The starting design is a nanobody directed at a DUF4065 domain-containing protein from Mycobacteriales, and all three of its CDRs reach the target. Every structure and binding outcome described here is computed, and none comes from measurement.

Target: MASVHDVAAYLVDKFGVLGTMKLEKLAYYSQAWWVARNSVPLFPEHLEAWRMGPVCPELYVCHRRQNFVDSWAWGDVDALTSVEKQHIDAIADVYGAYSGFRLGDMTHQERPWNIAMAKGQNSTIEIEDMRSFFRERDTAGA

Starting nanobody: QVQLVESGGGLVQVGGSLRLSCVVSGSDFSVSTVGWYRQAPGKRREMVADISIFGTTKYAGSVKGRFTISRDNAKKTSYLQMNNVKPEDTGVYYCRLEDYGDYWGQGTQVTVSS

Predicted starting complex, target first:
């Protein structure tokens, strides 16, 4: 199983320079869509509902007080399988044109963040809430 | 302001083909589900096809195998390829964006003639 640090390293390498708020939201969407499609998490680290959107505390402690990062020394891109890399590439293709602020605003309109936030700021965003919401969205329109 | 503009409608012979386009401006197109709907005179608007942000498609049973929905995120455009059209395909075709608002185009007329 990949770590969130391997995902972060891959994202930072792909973008070259990445805003830290955007990094957190892309890691969130990578997990959310992966668990929706595979029924298991991409990485074991938990995500929390913060005021500006989902945050992984394990990532946050490594980038706090920085607005941008150009490398991620805590992860190894070679720990990711080709299927996992293809998934992260698809996430970046869809969400990567948006600012971290806009991505955060998108999460405020989605059940996983809202369910967790209803329990209090910094509450865990549950894997099952991500799975059910994003699976439903992938098959919406029927 | 979000705008959806359908084009490509018109007269088509039974068994023929037609390609509809929906160009979107002022929205988060790449993160929105796109739908195509149609309405014949005196009937309810019905779903024809949907495409998710990662390309998962759904079709109404009446068009499955004949119509193909696609999207081009770079052009903010969805296409509906209509093949082997039938008289019952006649109607006004609308595109729809979902997920971050609910937006509709003005529609484009498709008329299938014998």

Residues are numbered sequentially along each chain, without an antibody numbering scheme. In CDR1, D28, S30 and V31 lie against target V94, Y95, Y98, R102 and M106. In CDR2, I53 and F54 cover a hydrophobic patch around target W33, while S52, T56 and K58 meet the target's C-terminal tail. In CDR3, D99 pairs with target R137, and Y100 lies on target M106 and Q109, hydrogen-bonding to E110 and R137.

Swaps are always in the nanobody. Each mutant is built on, and compared with, the best design so far, called the reference.

## D28E + Y100N

This mutant is inferior to the starting design by the score. No reliable pose emerges, so its contacts are unknown. Glutamate keeps the charge that paired D28 with target R102, whereas asparagine lacks the ring and reach of Y100, making that the likelier cause.

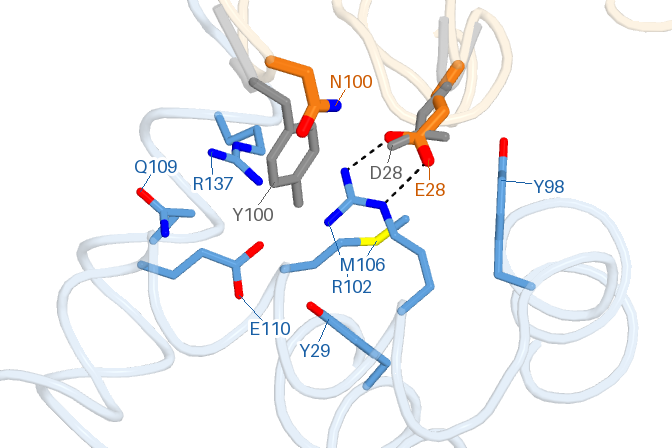
D28E + Y100N near target R102, M106, E110 and R137, with old side chains gray, new ones orange and target residues blue. Dashes in these pictures mark polar contacts in a single prediction; only those that persist from model to model count as bonds in the text.

## T56S + Y100A

Predicted binding is far weaker with T56S + Y100A. The complex is again uncertain. Serine retains the hydroxyl that T56 offered target D138, but alanine can replace neither the packing nor the side-chain hydrogen bonding of Y100.

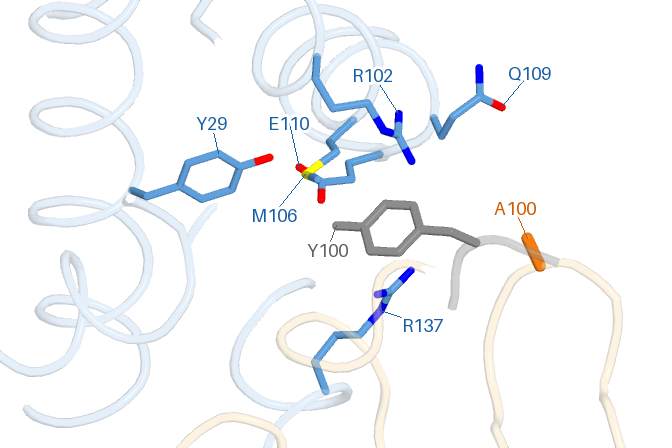
Y100A near target M106, Q109, E110 and R137.

## V31A + T56S

The score leaves V31A + T56S about level with the reference, which is retained. Binder A31 loses target V94 but keeps Y95, Y98 and M106, and its backbone bonds to target R137. Binder S56 bonds to the backbone of target D138. This tolerance of T56S points to Y100A as the previous mutant's problem.

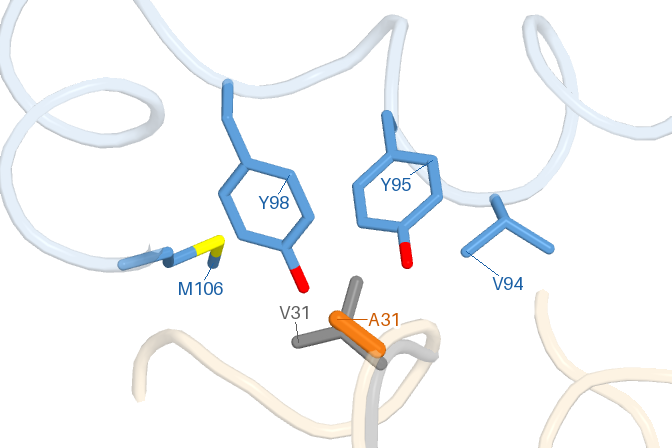
V31A beside target V94, Y95, Y98 and M106.

## S52A + E98R

This mutant is predicted to bind far more tightly, and becomes the reference. Binder position 52 shifts its packing from target D138 to A140. Binder R98 grazes target G141 and A142, where glutamate had no steady contact. Trading an acid for a base may suit the acidic D138 and chain terminus of the target, but the modest contacts do not explain so large a gain, and neither swap is isolated.

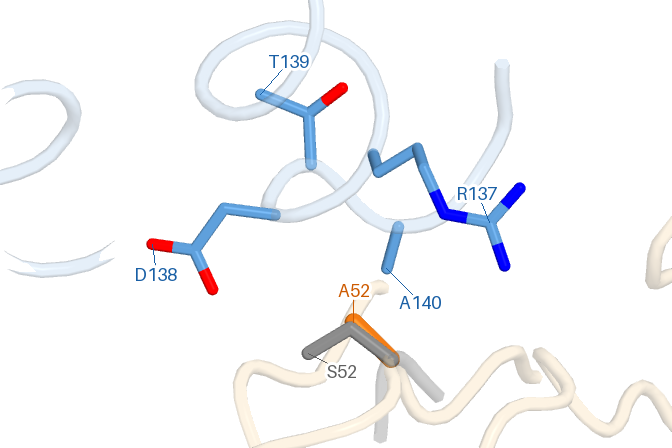
S52A beside target R137, D138, T139 and A140.

## V31N + F54V

Far weaker binding is predicted for V31N + F54V. The nanobody finds no dependable placement. In the reference, its F54 spans target W33, R37, A90, I91 and V94, a surface probably too broad for valine. Asparagine also brings a polar amide to where V31 met target Y95 and M106.

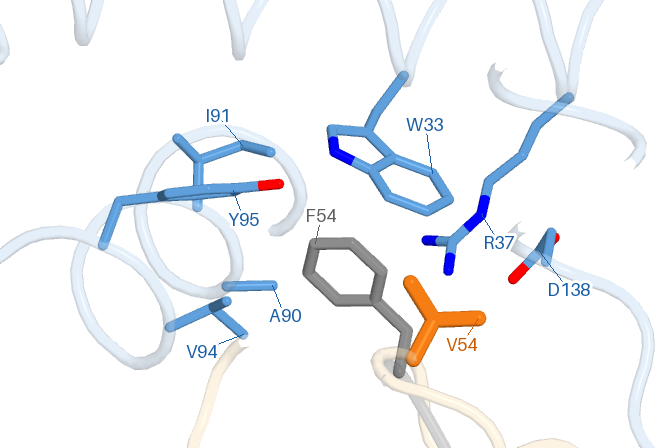
F54V, overlaid on the earlier design's pose, near target W33, R37, A90, I91 and V94.

## T33D + I53V

By the score, T33D + I53V is far inferior. Binder D33, like the threonine before it, only brushes target R137 and forms no salt bridge. The shorter V53 keeps target V94 but loses W33, and binder F54 slips off target R37, suggesting a less well filled hydrophobic patch.

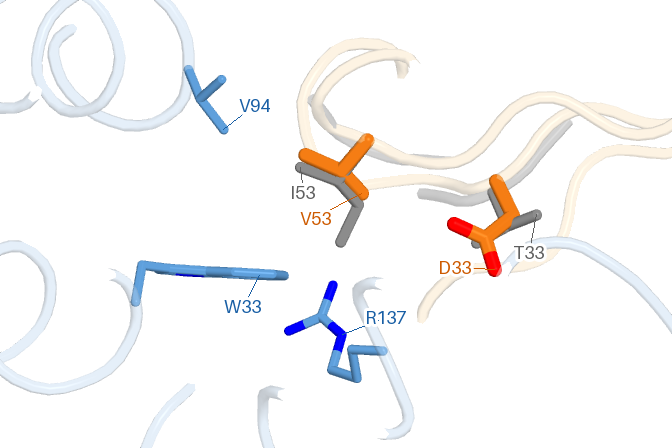
T33D + I53V near target W33, V94 and R137.

## D28Y + D99N

D28Y + D99N is superior by the score and joins S52A + E98R in the reference. Binder Y28 gives up the salt bridge to target R102 and instead packs against that residue and M106, while binder S27 gains a hydrogen bond to the arginine. Binder N99 packs on target R137 and bonds to it through the backbone, where aspartate had come to make only faint contact. Close packing may matter more than charge pairing at these arginines, though the credit cannot be divided.

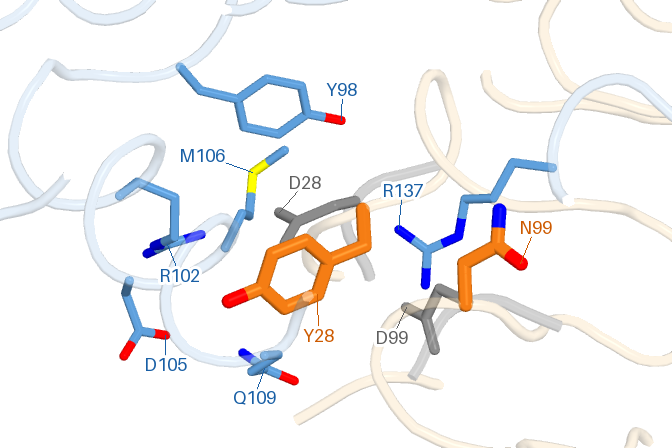
D28Y + D99N near target R102, M106 and R137.

## Y28Q + D50T

The prediction for Y28Q + D50T is much weaker binding. Glutamine merely skims target R102 and M106, where the ring had packed. Binder D50 lay along target A140 and G141 and bonded to the G141 backbone; threonine engages only A140. Binder K58 also leaves the tail, so either site could be responsible.

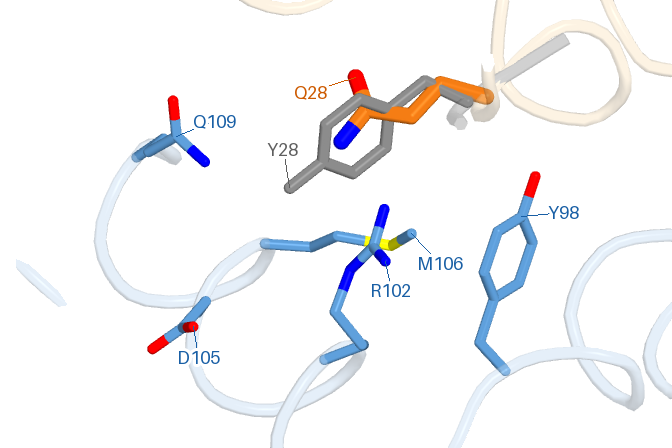
Y28Q near target Y98, R102 and M106.

## A52F + F54N

This mutant is far inferior by the score. Its pose is unresolved. Phenylalanine may crowd the tail that binder A52 lightly touches, from target R137 to A140, while asparagine is a small, polar substitute for the ring on the W33 patch.

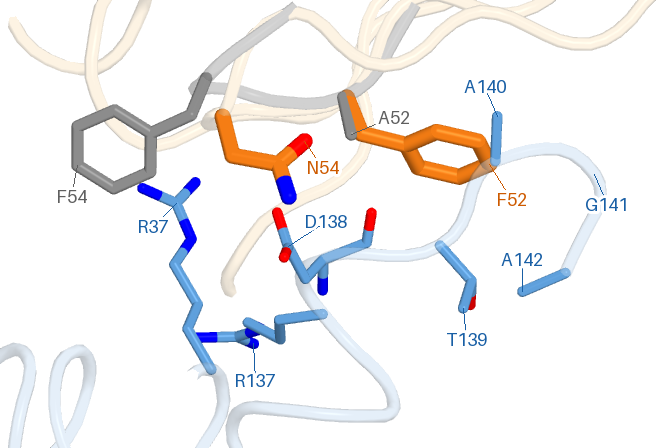
A52F + F54N, overlaid on the earlier design's pose, near target R37 and R137 to A142.

## R98Y + Y100F

With R98Y + Y100F, the nanobody is expected to bind much more weakly. Binder F100 still rests on target M106 and Q109, but the hydrogen bonds to E110 and R137 are gone, implicating the missing hydroxyl. Binder position 98 stays marginal to the tail, although losing its charge may also count.

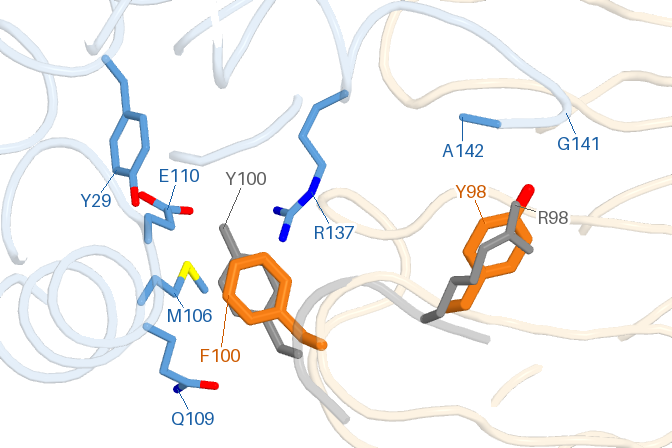
R98Y + Y100F near target M106, E110, R137, G141 and A142.

## S27A + Y100P

The score ranks S27A + Y100P as far inferior. Alanine drops the hydrogen bond to target R102, though binder Y28 picks one up. Proline only grazes target R137, surrendering the tyrosine's packing and polar contacts, and it may also distort CDR3.

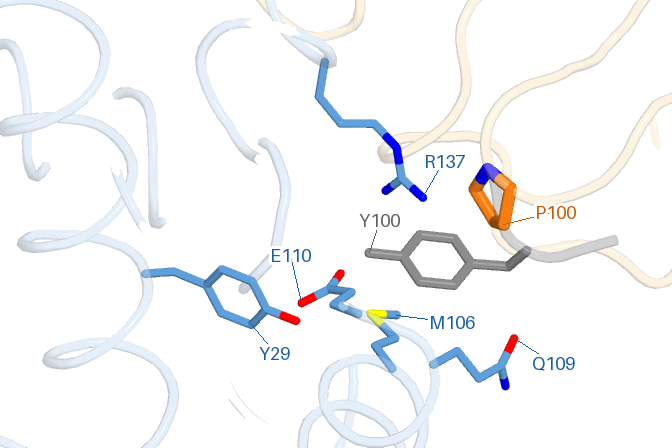
Y100P near target M106, Q109, E110 and R137.

## A52D + F54M

Binding is predicted to weaken greatly with A52D + F54M. No trustworthy pose results. Aspartate would sit near the like-charged target D138, and methionine, though hydrophobic, lacks the flat face that F54 presents to the W33 patch.

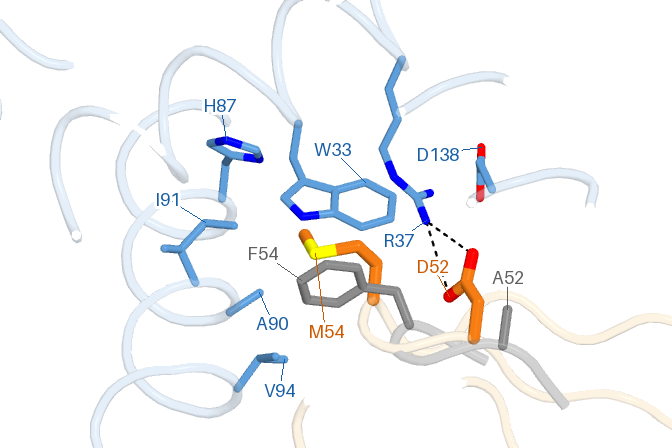
A52D + F54M near target W33, R37, V94 and D138.

## K58S + Y100R

This mutant proves far inferior by the score. Binder R100 packs on target M106 and Q109, yet forms no salt bridge with E110 and loses the tyrosine's hydrogen bonds. Serine seems too short to replace binder K58 along target A140 and G141.

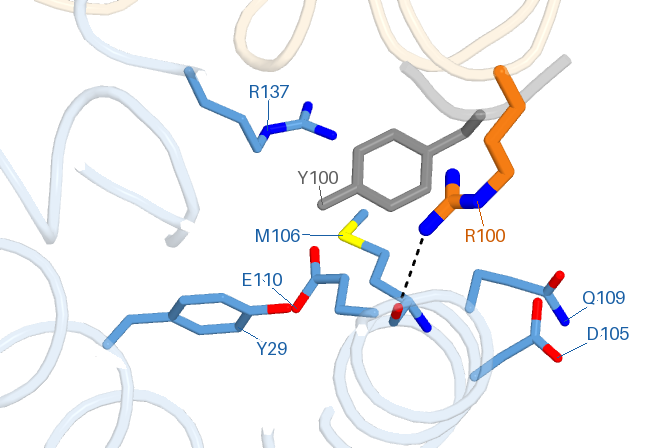
Y100R near target M106, Q109, E110 and R137.

## A52Q + Y100K

A52Q + Y100K is predicted to bind far more weakly. Lysine scarcely reaches target Q109, so a positive charge again fails to exploit E110. Binder Q52 packs on target G141 while binder D50 loses its hydrogen bond there, as though the larger side chain displaced it.

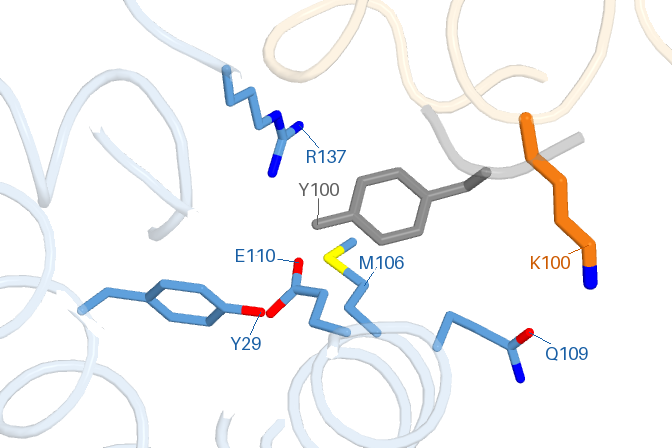
Y100K near target Q109, E110 and R137.

## Y28W + I53Y

By the score, this pair is greatly inferior. The binding geometry cannot be assigned with confidence. Both swaps add bulk, at target R102 and M106 for position 28 and at target W33 and Y95 for position 53, so crowding is plausible at either.

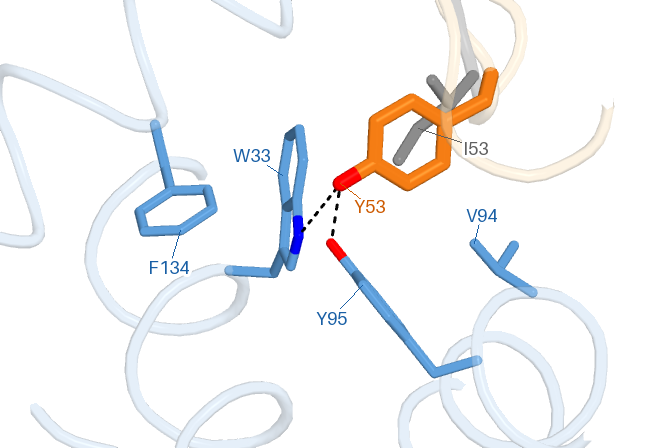
I53Y near target W33, V94 and Y95.

## F29L + I53F

Much weaker binding is computed for F29L + I53F. Binder position 29 remains peripheral to target Y98, while F53 keeps target W33 and Y95 and adds V94. These contacts do not explain the loss; F29 may support the shape of CDR1, or the new ring may fit poorly.

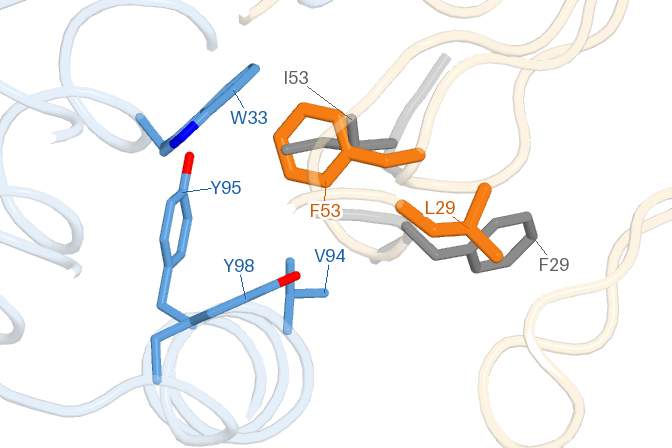
F29L + I53F near target W33, V94, Y95 and Y98.

## S30Y + K58Y

Predicted binding is essentially unchanged with S30Y + K58Y, and the reference stays. Binder Y30 exchanges the serine's hydrogen bonds to target V94 and Y98 for packing on A97 and Y98, apparently an even trade. Binder Y58 covers target A140 and G141 as lysine did, suggesting that reach matters there more than charge.

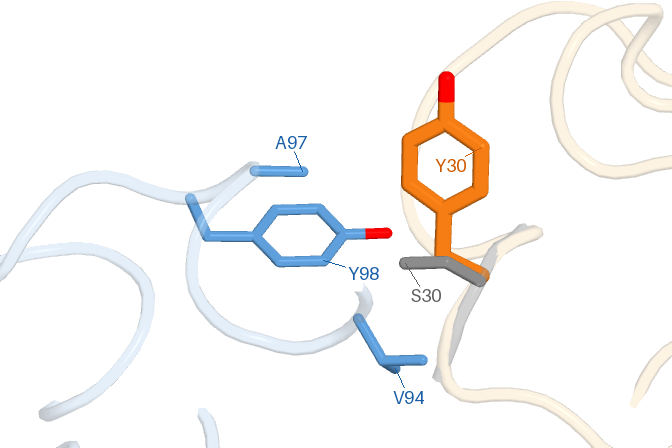
S30Y beside target V94, A97 and Y98.

## Y28R + F29Y

This mutant is inferior by the score. Binder R28 gains a salt bridge with target D105 but sits close to the like-charged R102, which loses its hydrogen bond from binder S27. Repulsion may outweigh the new pairing. Binder Y29, like phenylalanine, hardly meets target Y98.

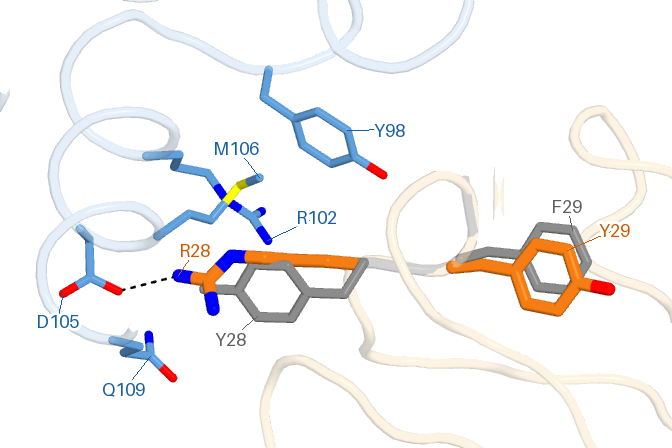
Y28R + F29Y near target Y98, R102, D105 and M106.

## What the target favors

The best design carries D28Y + S52A + E98R + D99N. It is predicted to bind far more tightly than the starting design, with a confidently modelled interface.

Final nanobody: QVQLVESGGGLVQVGGSLRLSCVVSGSYFSVSTVGWYRQAPGKRREMVADIAIFGTTKYAGSVKGRFTISRDNAKKTSYLQMNNVKPEDTGVYYCRLRNYGDYWGQGTQVTVSS

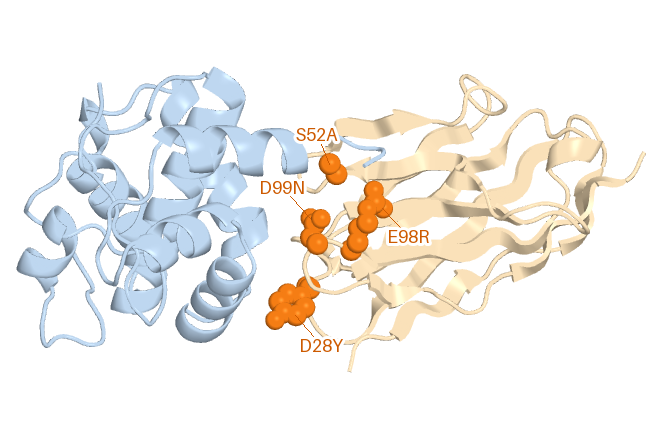
The final complex, with the target pale blue, the nanobody pale orange and side chains that differ from the start as orange spheres.

The predictions favor aromatic anchors at binder positions 100 and 54. Y100 combines a ring on target M106 and Q109 with a hydroxyl suited to E110 and R137, while F54, flanked by I53, covers the patch around target W33. Every mutant altering one of these three fares worse, although each also carries a second swap.

At the target's R102 and R137, the favored arrangement is neutral and closely packed, with binder Y28, S27 and N99. Along the tail, it is a small residue at binder position 52, aspartate at 50 and a long or aromatic side chain at 58, with R98 nearby. Binder positions 30, 31 and 56 appear more forgiving, accepting tyrosine, alanine and serine respectively.

The predictions argue against replacing either anchor, resizing I53, adding bulk or negative charge at position 52, and placing a positive charge beside target R102.